The binding site on this DUF4376 domain-containing protein posed a mixed chemical problem: its helices placed nonpolar side chains among positively charged lysines and arginines. A binder had to cover the former while accommodating the latter.

Target sequence: MSNIDMSLVITAEDKAAEARAAKLAQITVERDRRISGGFTFEGVEYQTRPEDLENMAGAATSALEAIVNGALPGDLRWDDPNVDFAWIAADNSLTPMDAQTTLAMGKAAKRHKQLHIFTARQMKNLAVLPDDFTDDAHWPA

Starting minibinder sequence: ELLVKLSADKLEQLDWAIKNGDEEFALEILEAAANGEDGDDIPFFGPPQEVSVESALEAFRAANS

The predicted pose of the binder on its target:
């Protein structure tokens, strides 16, 4: 008696779905690793852990307010009149920043996050998920 | 009518999902907002905007029908 074993067919479909789901999760992990792994802004690398991105967004908001209130390019005391404003780079050096540069960095950090999110979505929507999804060629710079 | 609050980042993501026909992503964005799982603690460029879930889904389906 020649029979197709329907339990074997269902099991193969279940295994394929599990393999796809696992790779989708791995793509998300790779996305988040890259988002939180730092970015380069104006030739300097900065950390982009979730708390760093939140701090950059908050600093950019304060910078915009300072600009609206008359802060000029080159003014390092836009946040505190007694202290030069600076950001700590990934190598622990200090980058002095006026309000205009701080705002631009916050916008660039937002773009860095969003571009990775969209790249991961485009990849996840492929019929065949790339085995080499960790290759830099798939991801924004 | 269910109203959720979306940050500017999430609004951009929802717009991207609609334009790209990515229903799973659109639903994820709306569901996370409805559950209060938006991780933005400090609004960038102003407060989050209110969005009707039903209207967003209608816009998705109209754009991708």
């Amino acid at each position: 008696m020649s029979n197709i074993d329907m339990s074997l067919v269902i099991t193969a479909e279940d295994k394929a779905a599990e393999a796809r789901a696992a790779k989708l999760a791995q793509i998300t992990v790779e996305r988040d690793r890259r988002i939180s792994g730092g970015f380069t802004f104006e030739g300097v690398e900065y950390q982009t852990r979730p708390e760093d991105l939140e701090n950059m967004a908050g600093a950019a908001t304060s910078a915009l307010e300072a600009i609206v209130n008359g802060a000029l390019p080159g003014d390092l005391r836009w946040d505190d009149p007694n202290v030069d404003f600076a950001w700590i780079a990934a190598d622990n050096s200090l980058t002095p920043m006026d309000a205009q540069t701080t705002l631009a960095m916050g916008k660039a950090a937002k773009r860095h996050k969003q571009l990775h999110i969209f790249t991961a979505r485009q990849m996840k929507n492929l019929a065949v998920l790339p085995d080499d999804f960790t290759d830099d060629a798939h991801w924004p710079a | 009518e269910l109203l959720v609050k979306l940050s500017a980042d999430k609004l951009e993501q929802l717009d991207w999902a609609i334009k790209n026909g990515d229903e799973e992503f659109a639903l994820e964005i709306l569901e996370a907002a409805a559950n209060g799982e938006d991780g933005d603690d400090i609004p960038f460029f102003g407060p989050p905007q209110e969005v009707s879930v039903e209207s967003a889904l209608e816009a998705f389906r109209a754009a991708n029908s």

All structures and outcomes here were computed, and none was measured. Every mutation was made in the binder.

## Round 1

The starting design received isoleucine in place of Glu12, threonine in place of Asp22 and tyrosine in place of Phe45. Glu12, in the first helix, had bonded to target Arg111 and Gln114. In the loops, Asp22 had bonded to target Arg121 and Asn125, and Phe45 had rested against Leu103 and Lys107.

Incorporating these mutations was predicted to reduce affinity sharply. No reliable pose emerged, perhaps because salt-bridging acids were lost.

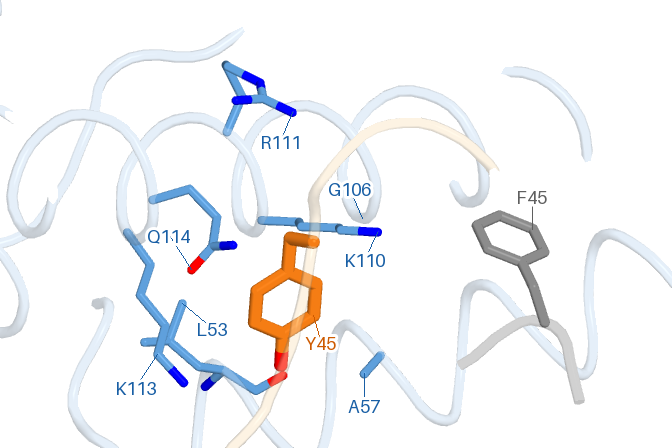
Tyrosine in place of Phe45, overlaid on the earlier pose near target Lys110 and Arg111, with the old side chain gray, the new orange and target residues blue. In every panel, a dashed line is a polar contact in that particular model; the text follows the consensus of the predictions, so the two can differ.

## Round 2

Serine went in place of Ala8, leucine in place of Ala26 and proline in place of Ile42. Ala8 had grazed target Lys110, and the loop residue Ile42 had grazed Glu54 and Gly58. Ala26 had no lasting contact.

The modelled bond with the target was stronger, and this variant became the current lead. Ser8 hydrogen-bonded to Lys110, while the other new residues made no persistent contact. That bond or a stiffer loop may have helped.

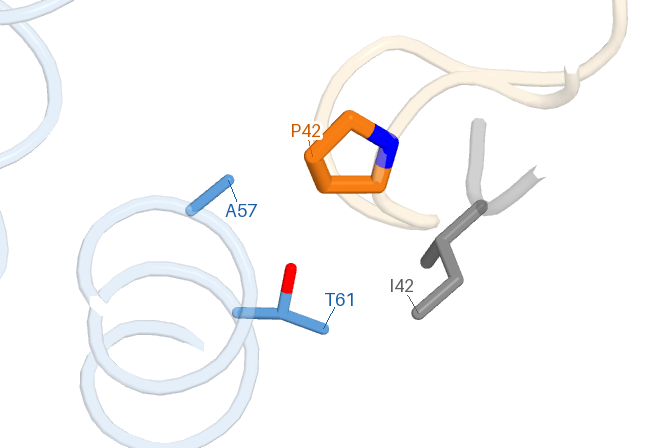
Proline in place of Ile42, near target Ala57 and Thr61.

## Round 3

Next came glutamine in place of Leu11, valine in place of Phe44, glutamate in place of Pro47 and arginine in place of Leu57. Only Phe44 had steadily touched the target, at Ala60 and Thr61.

The computed interaction was strengthened, and all four mutations entered the current lead. Val44 kept those contacts and added target Leu64, while binder Phe45 gained target Ala57 and Gly106, although Ser8 lost its hydrogen bond. The smaller valine may have let the loop settle better, but its contribution was not isolated.

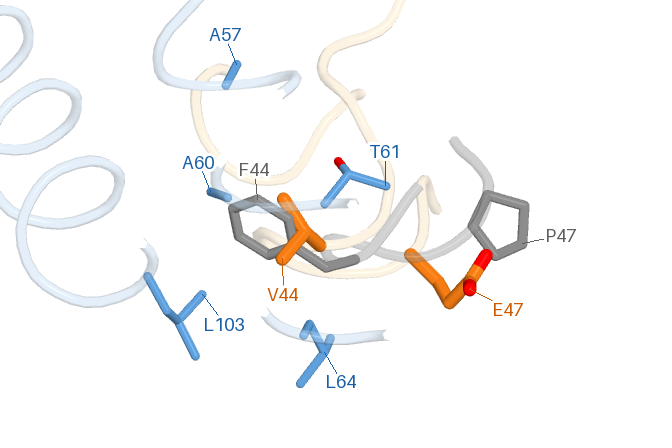
Valine in place of Phe44 and glutamate in place of Pro47, with target Ala60, Thr61 and Leu64.

## Round 4

This round put tryptophan in place of Asp9, isoleucine in place of Trp16 and valine in place of Pro42. In the first helix, Asp9 had formed a salt bridge with target Lys110 and a backbone-mediated hydrogen bond with Gln114, and Trp16 had covered target Phe118, Arg121 and Gln122. Pro42 by now touched target Ala57.

The expectation was greatly weakened binding, with no dependable pose. Losing a charge pair and a broad aromatic surface plausibly contributed.

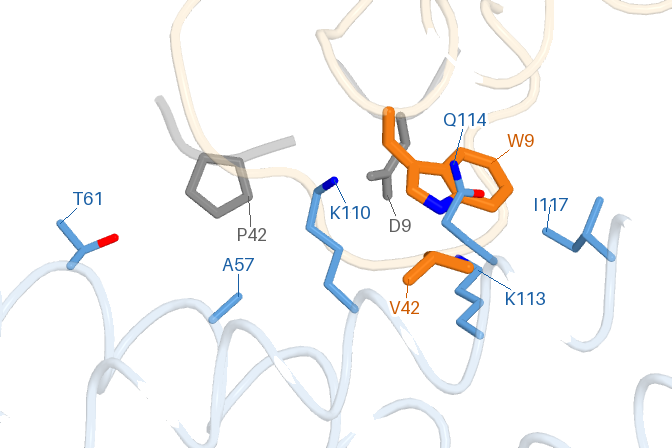
Tryptophan in place of Asp9 and valine in place of Pro42, overlaid near target Lys110, Gln114 and Ala57.

## Round 5

The mutations were threonine in place of Asp9, asparagine in place of Glu12 and isoleucine in place of Pro42, whose target partners had included Lys110, Arg111 and Ala57, respectively.

Predicted affinity was severely compromised. Ile42 retained Ala57, but Thr9 and Asn12 only brushed the target, suggesting that polarity could not substitute for charge.

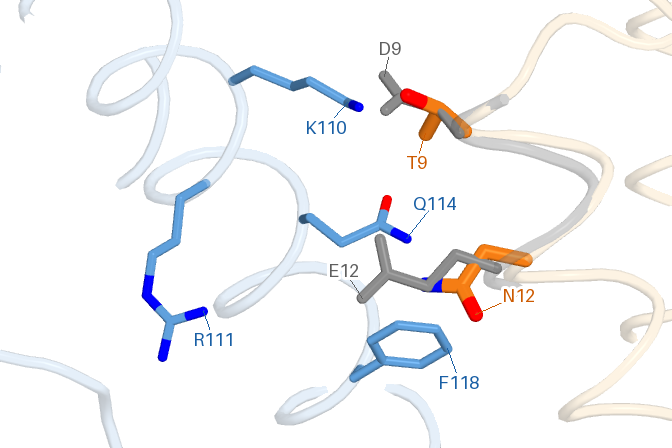
Threonine in place of Asp9 and asparagine in place of Glu12, with target Lys110, Arg111 and Gln114.

## Round 6

Phenylalanine went in place of Asp9 and arginine in place of Glu12, both salt-bridging residues, with tyrosine in place of Phe45. That ring had lain against target Ala57, Ala60, Gly106, Lys107 and Lys110.

The prediction was much reduced binding, without a trustworthy pose. Arg12 may have been repelled by target Arg111.

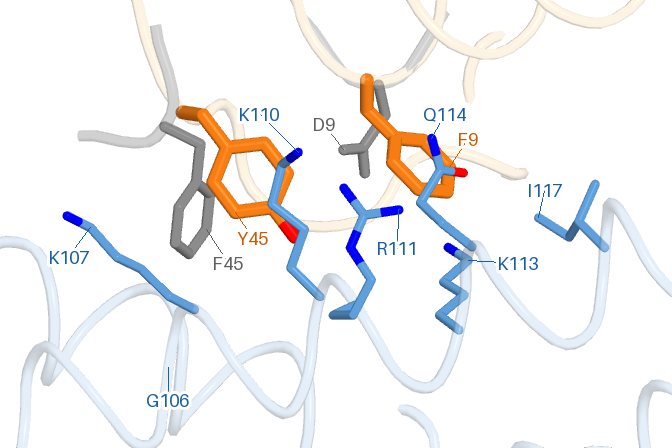
Tyrosine in place of Phe45 and phenylalanine in place of Asp9, overlaid near target Lys107, Lys110 and Gln114.

## Round 7

This variant carried arginine in place of Glu12, serine in place of Asp22, leucine in place of Phe25 and isoleucine in place of Phe45. The acids had paired with target arginines, and Phe45 had anchored its loop. Phe25, in the second helix, had leaned on target Ile117 and Arg121.

Incorporating them was expected to lower affinity steeply. No credible pose remained, and too much had changed to assign a cause.

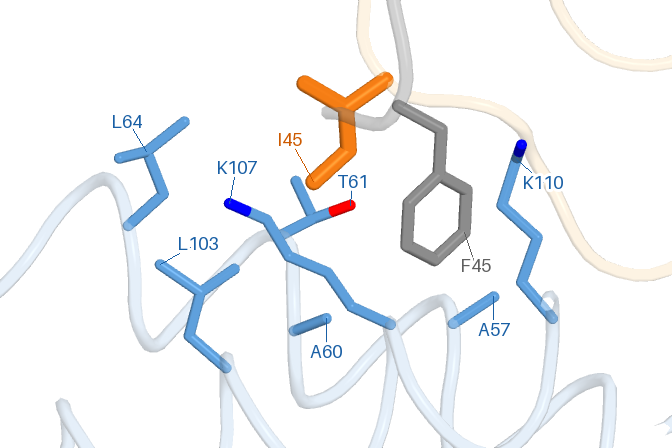
Isoleucine in place of Phe45, overlaid near target Ala57, Ala60 and Lys107.

## Round 8

Serine went in place of Asp9, aspartate in place of Glu12 and arginine in place of Glu24. The first two had bonded to target Lys110 and Arg111, respectively, while Glu24 had skimmed Arg121.

The modelled bond was far weaker than in the current lead. Ser9 made only glancing contact, and Asp12 paired with Lys110 instead, perhaps being too short to reach Arg111. Arg24 still skimmed Arg121.

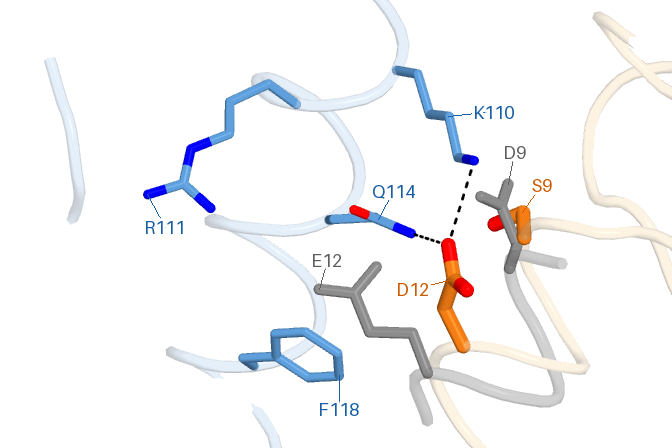
Aspartate in place of Glu12 and serine in place of Asp9, with target Lys110 and Arg111.

## Round 9

Next came tryptophan in place of Gln13, aspartate in place of Glu24 and asparagine in place of Phe25. Gln13 had hydrogen-bonded to target Gln114 and touched Phe118. The other two had lain near target Arg121, with Phe25 also covering Ile117.

The computed interaction was greatly weakened, and the pose was uncertain. Crowding at position 13 or lost nonpolar surface at 25 could have been responsible.

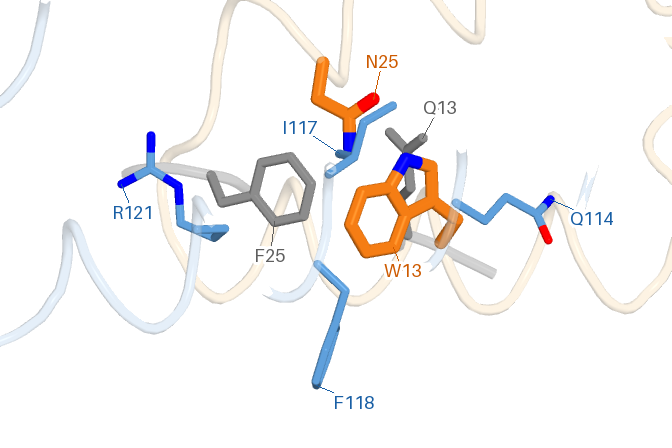
Tryptophan in place of Gln13 and asparagine in place of Phe25, with target Gln114, Ile117 and Phe118.

## Round 10

The mutations were tryptophan in place of Phe25, isoleucine in place of Pro42, phenylalanine in place of Val44 and arginine in place of Gln49. The first three had touched the target around Ile117, Ala57 and Leu64, respectively, while Gln49 had stood clear.

Binding was expected to weaken considerably. Trp25 added target Phe118 and Ile42 added Leu53, but Phe44 merely grazed Thr61, and binder Phe45 lost target Ala57. The extra bulk may have unseated the loop.

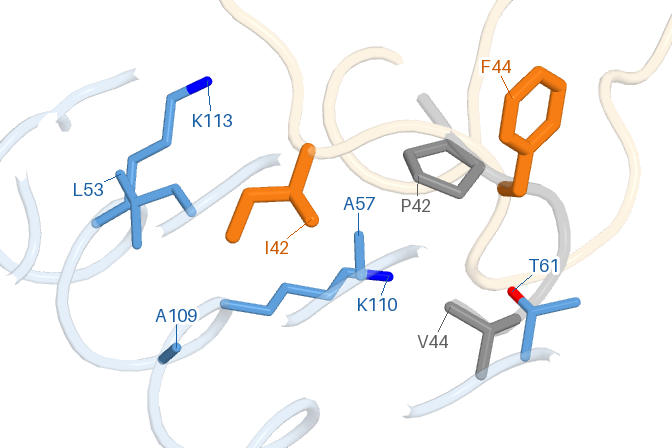
Phenylalanine in place of Val44 and isoleucine in place of Pro42, with target Leu53, Ala57 and Thr61.

## Round 11

Glutamate went in place of Ser8, leucine in place of Gln13 and leucine in place of Asp22. Ser8 had brushed target Lys110, Gln13 had bonded to Gln114, and Asp22 to Arg121 and Asn125.

Predicted affinity was heavily compromised, with no reliable pose. A likely reason was that leucine side chains cannot form those polar bonds.

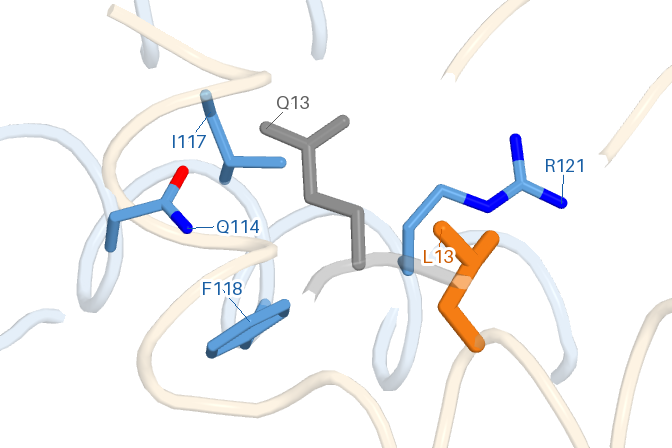
Leucine in place of Gln13, overlaid near target Gln114 and Phe118.

## Round 12

This round put methionine in place of Gln13, serine in place of Asp22, tyrosine in place of Val44 and tyrosine in place of Phe45. The first pair had bonded to target Gln114 and Arg121, and the second had covered the patch around target Ala60.

The prediction was far poorer binding, and the binder could not be placed with confidence. Both regions of the interface may have been disturbed.

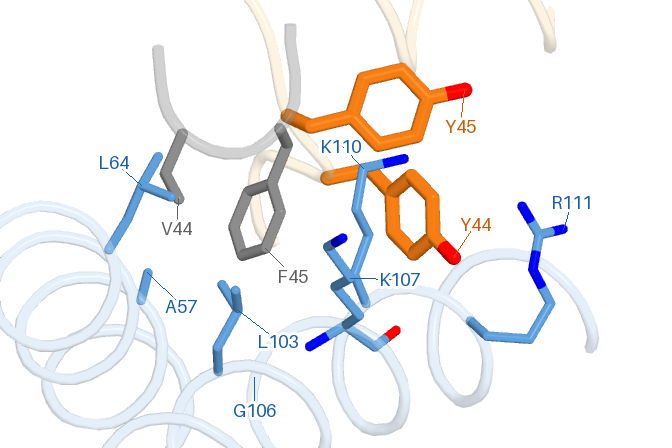
Tyrosine in place of both Val44 and Phe45, overlaid near target Ala57, Leu64 and Lys107.

## Round 13

Tryptophan went in place of Phe25, phenylalanine in place of Val44 and leucine in place of Arg57. Phe25 had touched target Ile117 and Arg121, and Val44 had touched Ala60, Thr61 and Leu64. Arg57 had no lasting contact.

Incorporating these was predicted to reduce affinity. Trp25 again reached target Phe118, but Phe44 held only Ala60, and binder Phe45 lost target Ala57. As in round 10, a ring seemed to fit position 44 less well than valine.

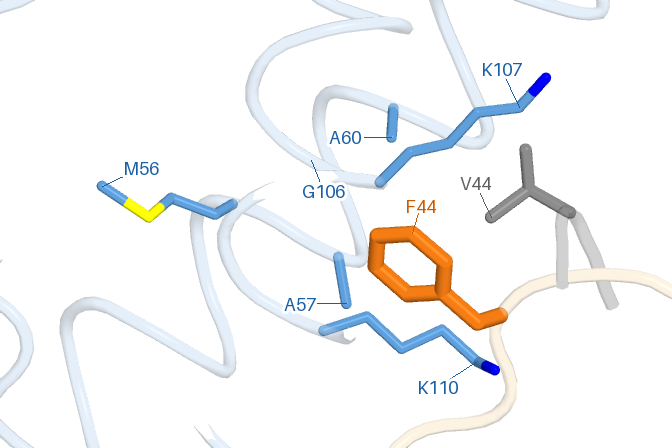
Phenylalanine in place of Val44, with target Ala57 and Ala60.

## Round 14

This variant carried glycine in place of Asp9, tyrosine in place of Glu12 and alanine in place of Val44. The acids had paired with target Lys110 and Arg111, and the valine had spanned Ala60 to Leu64.

The modelled bond was much weaker. Gly9 kept only the backbone-mediated bond to target Gln114, Tyr12 only Phe118, and Ala44 only Leu64. Lost charge and thinner packing probably combined.

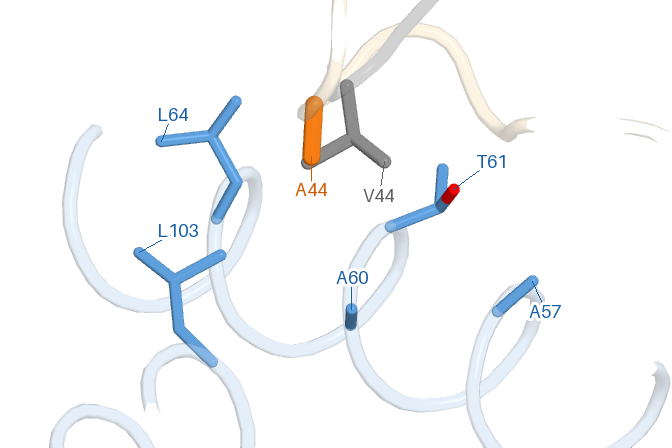
Alanine in place of Val44, with target Ala60, Thr61 and Leu64.

## Round 15

Asparagine went in place of Asp9, aspartate in place of Glu28 and methionine in place of Phe45. Asp9 and Phe45 had both engaged target Lys110, while Glu28 had skimmed Arg121.

The computed interaction was markedly weakened. Asn9 kept the aspartate's contacts except the salt bridge, Asp28 fell out of contact, and Met45 touched only target Leu64 and Lys107. Both the charge and the ring may have mattered.

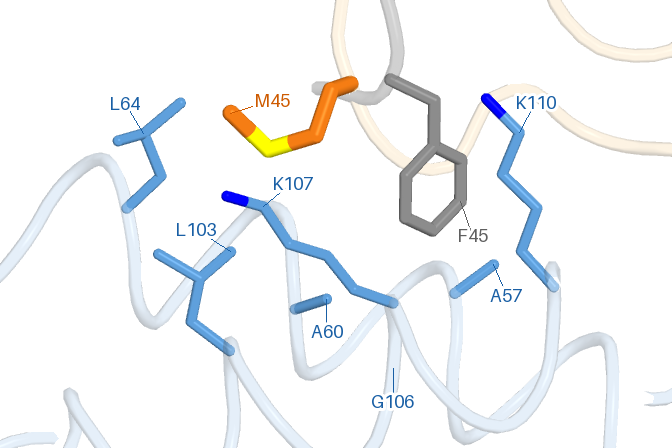
Methionine in place of Phe45, with target Leu64 and Lys107.

## Round 16

Next came tyrosine in place of Ser8, aspartate in place of Glu24, methionine in place of Pro42 and isoleucine in place of Val44. The first two had grazed target Lys110 and Arg121, and the loop pair had covered target Ala57, Ala60, Thr61 and Leu64.

The expectation was weaker binding. Met42 and Ile44 preserved their contacts, though Tyr8 stood clear and binder Phe45 lost target Ala60. These small shifts did not clearly explain the result.

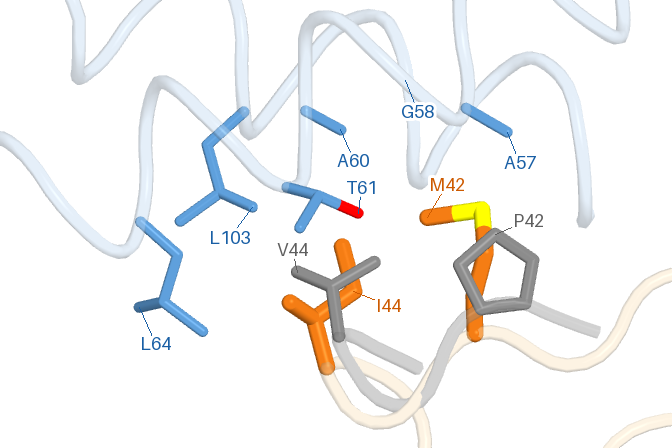
Isoleucine in place of Val44 and methionine in place of Pro42, with target Ala57, Thr61 and Leu64.

## Round 17

The mutations were aspartate in place of Glu24, aspartate in place of Glu28 and histidine in place of Phe45. The glutamates had skimmed target Arg121, whereas Phe45 had stretched from target Ala57 to Lys110.

Predicted affinity was severely compromised. The pose shifted, His45 only brushed target Ala57 and Thr61, and binder Pro42 and Val44 lost contacts. Histidine was probably too polar for this patch.

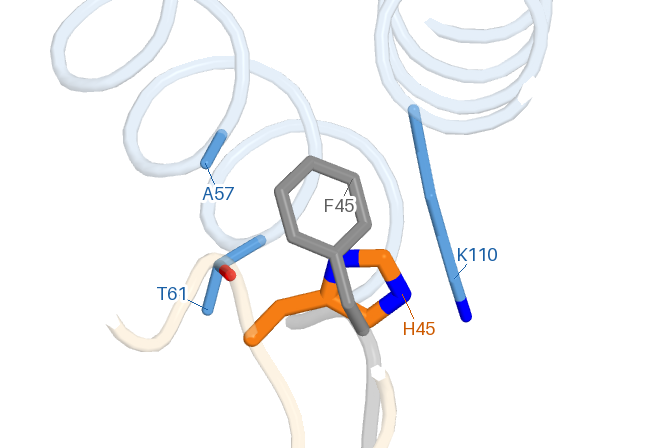
Histidine in place of Phe45, with target Ala57, Thr61 and Lys110.

## What the target wanted

The best design came from round 3, carried the mutations of rounds 2 and 3, and was predicted to bind far better than the start.

Final sequence: ELLVKLSSDKQEQLDWAIKNGDEEFLLEILEAAANGEDGDDPPVFGEPQEVSVESAREAFRAANS

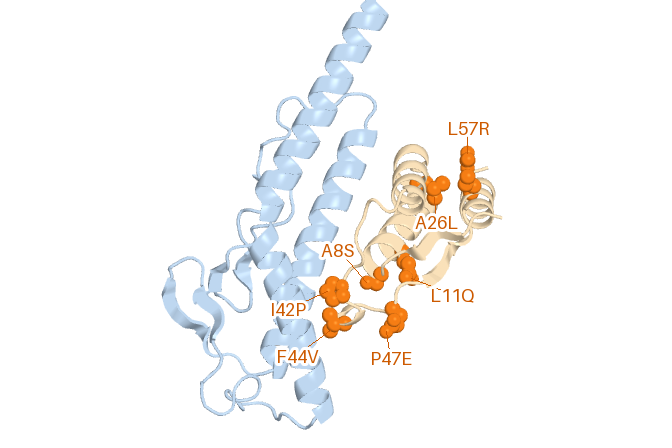
The final complex, with the target pale blue, the binder pale orange and side chains differing from the start as orange spheres.

Because mutations came in groups, each positional preference remained an inference. The predictions favored acids at binder positions 9, 12 and 22, facing target Lys110, Arg111 and Arg121, with glutamate's length at 12. They favored binder Gln13 for hydrogen bonding to target Gln114, and the aromatic Trp16 and Phe25 over target Ile117, Phe118 and Arg121.

In the binder's loop, they favored proline at 42, a compact valine at 44 and phenylalanine at 45, covering the surface around target Ala57, Ala60 and Leu64. They argued against neutralizing or reversing the key acids, enlarging position 44, and putting a polar or nonaromatic side chain at 45.